Scientist: How does a binder cover a greasy stripe on a helix while also satisfying the charged side chains around it? That is the problem posed by this site on prophage protein DUF1660 from Leeuwenhoekiella aequorea.

The target sequence is MNATPSAMSFIKSLKCRVFGHKYQVSKSYKTEQQEYQCLHCQREFTTDDNGEIQPLTPKLKRINEVMEKFYIIKQERQAA

The starting design, a two-helix minibinder of 65 residues, is SRKDLAIAIKELAKELKDIIEELEEEIAKAGDGDEDVKRTKKLIARLRKFYGELAKDLEELEEEN

Colleague: Every structure and binding outcome here comes from a computed prediction, and none from a measurement.

Scientist: With the start as our baseline, what happens when the binder's second helix takes Leu47 to Ile, Leu54 to Glu and Leu61 to Ile?

Colleague: Predicted binding is reduced. Leu54 rests against target Phe70, while Leu47 and Leu61 only graze target Met67 and Arg77, respectively. The new design has no reliable placement. A carboxylate beside an aromatic ring is a plausible cause, but the substitutions cannot be separated.

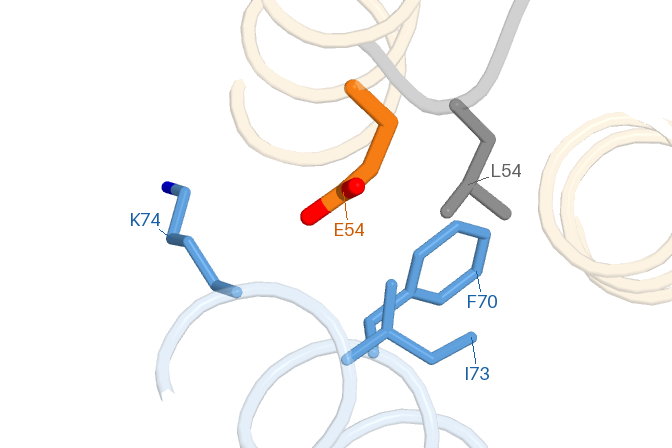
Leu54 to Glu near target Phe70, Ile73 and Lys74, with the old side chain gray, the new one orange and target residues blue. Here and below, any dashes link polar atoms that lie close in one sampled model; the description keeps to bonds found in a majority of the models.

Scientist: What about Leu12 to Trp, in the first helix?

Colleague: That design is expected to be a much weaker binder. Leu12 nestles among target Val66, Lys69, Phe70 and Ile73, and with Trp no convincing complex emerges. The indole is probably too bulky for that space.

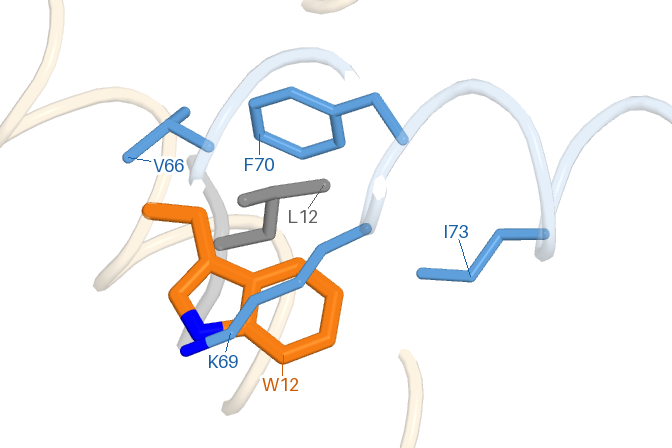
Leu12 to Trp beside target Val66, Lys69, Phe70 and Ile73.

Scientist: And Leu12 to Asp, together with Glu15 to Tyr and Leu23 to Glu?

Colleague: The combination is predicted to impair binding. Asp puts charge into Leu12's largely nonpolar surroundings, Tyr cannot keep Glu15's salt bridge to target Lys69, and Glu replaces a leucine lying against target Lys59. Any of these could contribute, and the new contacts are too uncertain to read.

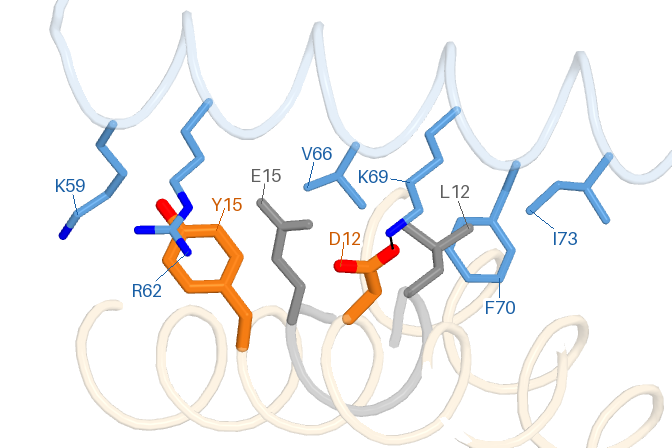
Leu12 to Asp and Glu15 to Tyr, with target residues including Val66, Lys69 and Phe70.

Scientist: How do Ala8 to Trp, Leu12 to Lys and Arg39 to Ser fare?

Colleague: Predicted binding is far weaker, and the binder finds no dependable position. In the baseline, Ala8 just brushes target Ile73, and Arg39 pairs with target Asp48. Losing that pair, charging position 12 and adding bulk at position 8 are all possible causes.

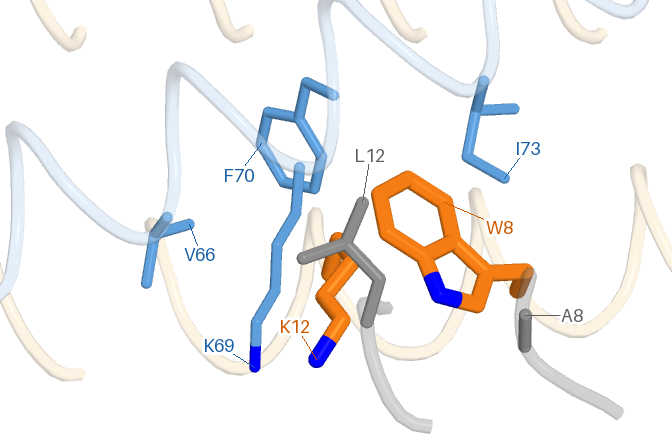
Leu12 to Lys and Ala8 to Trp near target Val66, Lys69, Phe70 and Ile73.

Scientist: Suppose the only substitution is Arg39 to Tyr, in the second helix.

Colleague: It is predicted to be harmful. Arg39 lies against target Asp48 and forms a salt bridge with it, whereas Tyr makes no lasting target contact. This suggests that the positive charge helps hold the binder at this acidic patch. The start remains the baseline.

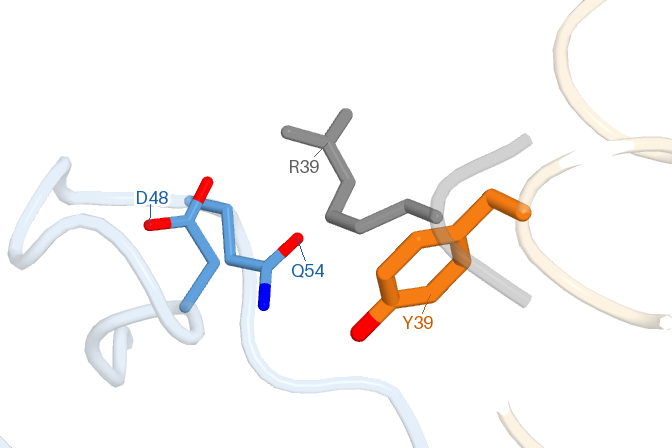
Arg39 to Tyr with target Asp48 and Gln54.

Scientist: What does Leu16 to Phe do in the first helix?

Colleague: Predicted binding is improved. Leu16 hardly reaches target Val66, but Phe settles against both Val66 and Phe70. The larger ring seems to fill spare room over the hydrophobic stripe, although binder Leu5 loses contact with target Ile73. This design becomes the baseline.

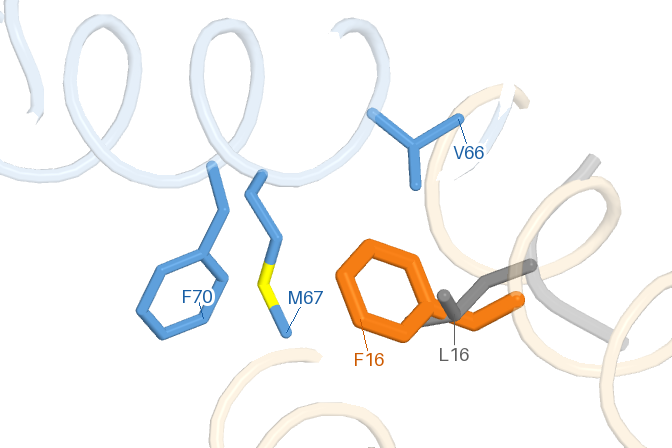
Leu16 to Phe beside target Val66, Met67 and Phe70.

Scientist: From there, what about Leu54 to Val?

Colleague: Predicted binding is greatly reduced. Leu54 leans on target Phe70, and the Val design cannot be placed with confidence. Valine is still nonpolar, but it is shorter and less comfortable in a helix, so reach or helix stability may suffer.

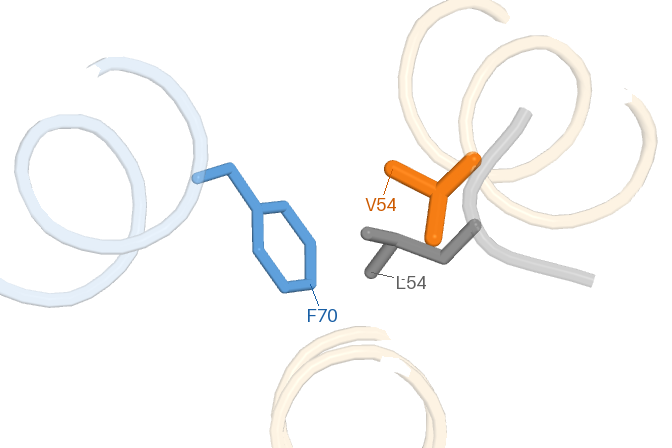
Leu54 to Val beside target Phe70.

Scientist: Take Phe16 to Asn, Leu23 to Glu and Glu26 to Gln, all in the first helix.

Colleague: This is expected to be a far weaker binder. It gives up the ring against target Val66 and Phe70, along with Leu23's contact and Glu26's salt bridge at target Lys59. No trustworthy arrangement results. Lost hydrophobic surface is a likely reason, though no single substitution can be blamed.

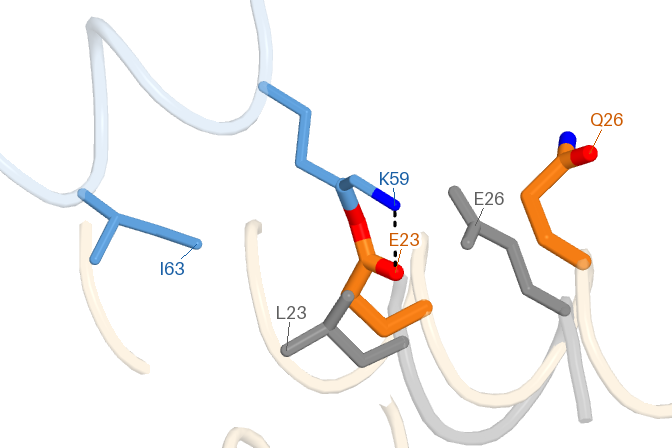
Leu23 to Glu and Glu26 to Gln near target Lys59 and Ile63.

Scientist: What follows from Leu5 to Gln, Glu26 to Phe and Leu47 to Glu?

Colleague: Predicted binding is essentially unchanged. Leu5's contact with target Arg77 gives way to Gln skimming Glu76 and Arg77. Phe26 loses the salt bridge and only brushes target Lys59, while Glu47 stays marginal, near target Ile63 and Met67. These positions appear tolerant, though a new contact between binder Phe16 and target Met67 may offset some loss. The substitutions are not kept.

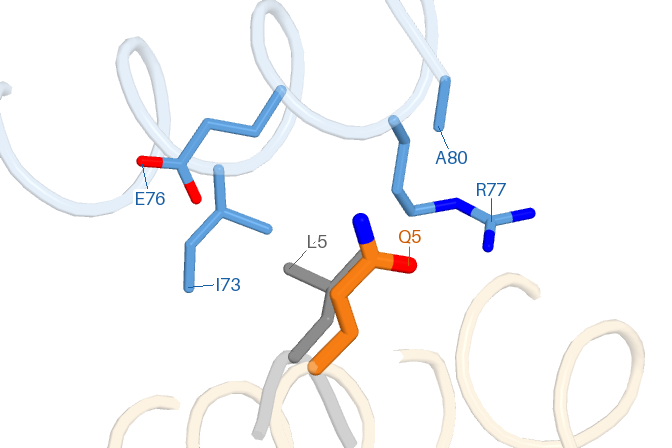
Leu5 to Gln with target Ile73, Glu76, Arg77 and Ala80.

Scientist: And Leu54 to Phe?

Colleague: It is predicted to impair binding severely. Leucine's fit against target Phe70 is replaced by no clear binding geometry. Since both smaller Val and larger Phe do badly, this position seems to need leucine's shape as well as its hydrophobicity.

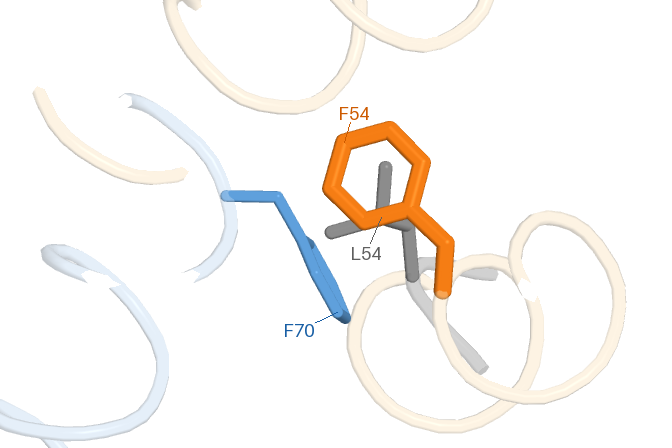
Leu54 to Phe beside target Phe70.

Scientist: How about Phe50 to Met, one turn away?

Colleague: Predicted binding is stronger. Both side chains contact target Met67 and Phe70, but flexible Met may adapt to them better. Nearby, binder Arg46 gains contact with target Met67, and binder Glu53 now lies against its salt-bridge partner, target Lys74. Met50 joins Phe16 in the baseline.

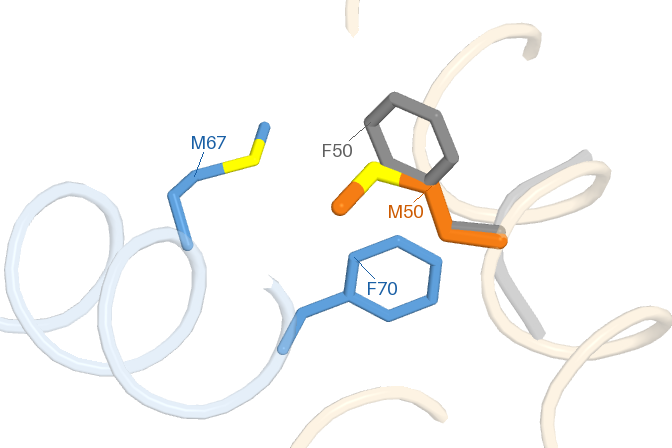
Phe50 to Met with target Met67 and Phe70.

Scientist: What of Phe16 to His, Glu26 to Leu and Leu43 to Phe?

Colleague: Together they are predicted to be very harmful. His puts a more polar ring where Phe16 meets target Val66 and Phe70, and Leu cannot keep Glu26's salt bridge with target Lys59. Phe may crowd the spot where Leu43 meets target Ile63. Without a credible complex, these remain guesses.

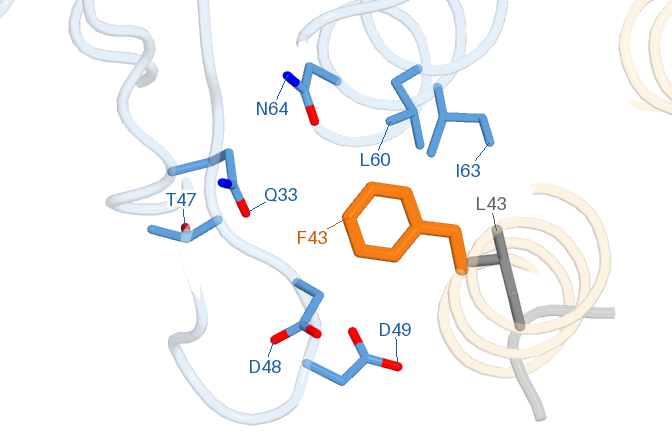
Leu43 to Phe among target residues including Asp48, Asp49, Leu60 and Ile63.

Scientist: What happens with Ile9 to Trp, in the first helix?

Colleague: Predicted binding is weaker. Trp keeps Ile9's contact with target Ile73 and adds Arg77, and binder Leu5 regains Ile73. However, binder Leu12 loses target Val66 and Ile73, and binder Glu53 no longer lies snugly against target Lys74. The big ring apparently gains its contacts at the expense of others.

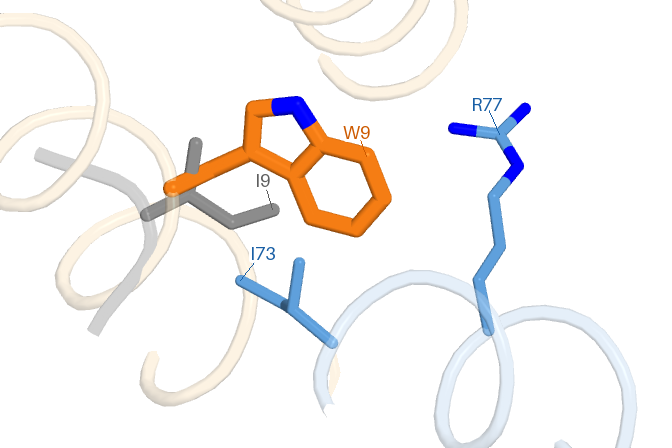
Ile9 to Trp beside target Ile73 and Arg77.

Scientist: Consider Ile19 to Trp, Leu43 to Ile and Leu61 to Ala.

Colleague: Predicted binding is sharply reduced. Position 19 still meets target Arg62, Ile63 and Val66, and position 43 still meets Ile63, but Ala loses Leu61's hold on target Arg77, which binder Glu60 now leans against. Binder Leu12 and Glu15 slip off target Val66, and binder Glu26 loses its close fit with target Lys59. Trp may be wedging the first helix away, though its effect is not isolated.

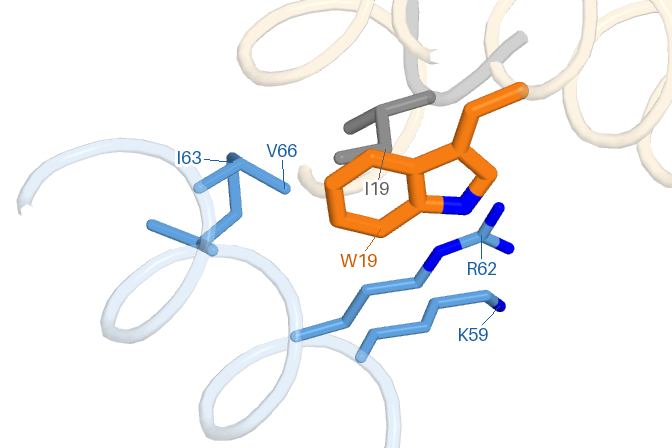
Ile19 to Trp with target Lys59, Arg62, Ile63 and Val66.

Scientist: And Leu5 to Met, Ile19 to Asn and Arg46 to Lys?

Colleague: This set is predicted to improve binding. Position 5 shifts from target Arg77 to Glu76. Asn19 keeps target Ile63 but drops Arg62 and Val66, and Lys46 preserves the salt bridge to target Asp49 and the contact with Met67. Binder Leu23 gains target Ile63 and binder Arg39 settles against target Asp48 and Gln54, while binder Leu12 loses target Val66. A small reseating of the binder may explain the gain, which belongs to the set as a whole. All three enter the baseline.

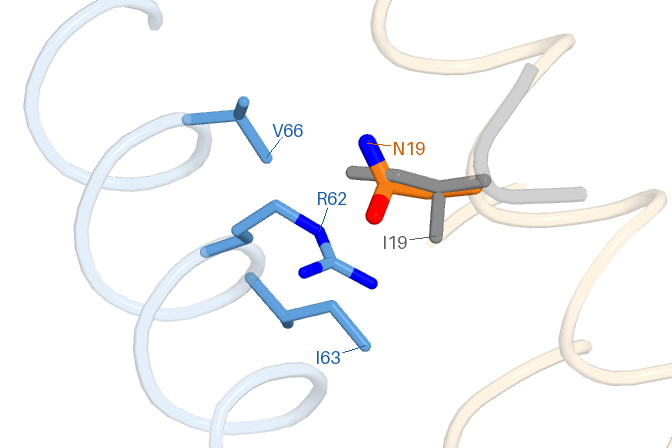
Ile19 to Asn near target Arg62, Ile63 and Val66.

Scientist: What does Leu23 to Ser do?

Colleague: The design is expected to be a much weaker binder. Leu23 covers target Ile63 in the baseline, and with Ser the binder's position becomes uncertain. A short polar side chain probably cannot replace that hydrophobic contact, so Leu stays.

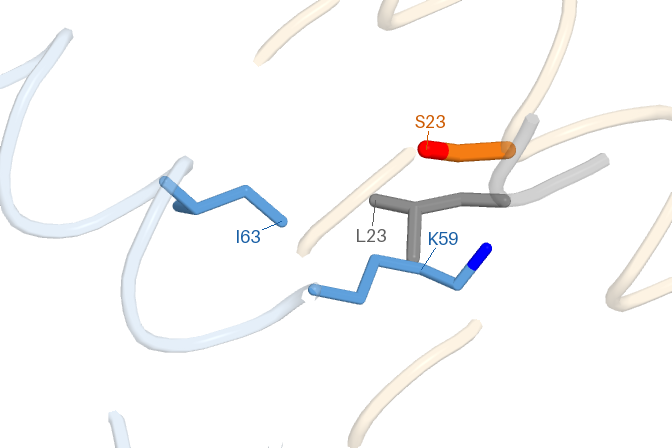
Leu23 to Ser, laid onto the earlier design's pose, with target Lys59 and Ile63.

Scientist: How about Glu35 to Lys, in the second helix?

Colleague: It is predicted to be harmless, with no clear gain. Neither side chain makes a persistent target contact, which probably explains why reversing the charge matters so little. The baseline keeps Glu35.

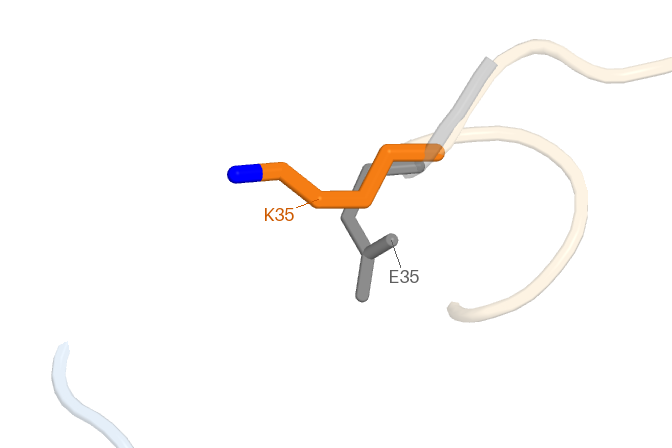
Glu35 to Lys, with no target residue close enough to be drawn.

Scientist: And Ala8 to Glu, in the first helix?

Colleague: Predicted binding is about the same. Ala8 scarcely reaches target Ile73, and Glu brings its negative charge close to target Glu76. Water may screen that repulsion at the edge of the interface. The substitution is not carried forward.

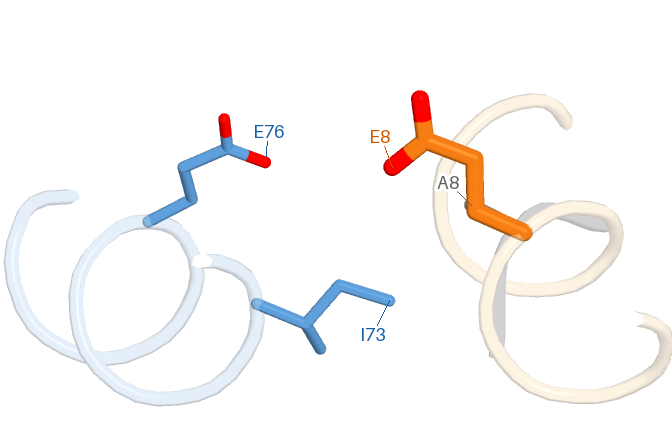
Ala8 to Glu near target Ile73 and Glu76.

Scientist: Which design comes out best overall?

Colleague: The one carrying Leu5 to Met, Leu16 to Phe, Ile19 to Asn, Arg46 to Lys and Phe50 to Met. Its interface is modelled with confidence, and it is expected to be a far stronger binder than the start.

Its sequence is SRKDMAIAIKELAKEFKDNIEELEEEIAKAGDGDEDVKRTKKLIAKLRKMYGELAKDLEELEEEN

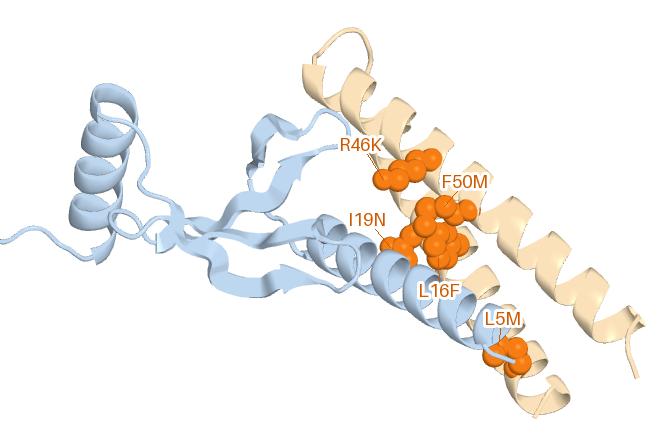
The whole final complex, with the target pale blue, the binder pale orange and side chains that differ from the start as orange spheres.

Scientist: So what does this target want from a binder?

Colleague: The predictions favor closely fitted nonpolar side chains over target Ile63, Val66, Met67, Phe70 and Ile73. On the binder, that means leucine at 12, 23 and 54, Phe at 16, flexible Met at 50 and Ile at 9, with Leu43 and Leu47 alongside.

Around that stripe, the favored design pairs opposite charges. Binder Arg39 and Lys46 meet target Asp48 and Asp49. Binder Glu15 and Glu22 meet target Lys69 and Arg62, binder Glu53 and Asp57 share target Lys74, and binder Glu60 meets target Arg77. Of these, only Arg39 has support from a substitution made alone.

The predictions argue against Trp at 9 or 12, Val or Phe at 54, Ser at 23 and Tyr at 39. Charge at 12, polar residues at 16 and Trp at 19 also look unfavorable, though they appear only in combinations. Positions 5, 8, 26, 35 and 47 each tolerate at least one substitution, while over the stripe the predictions reward the fit of a side chain more than its bulk.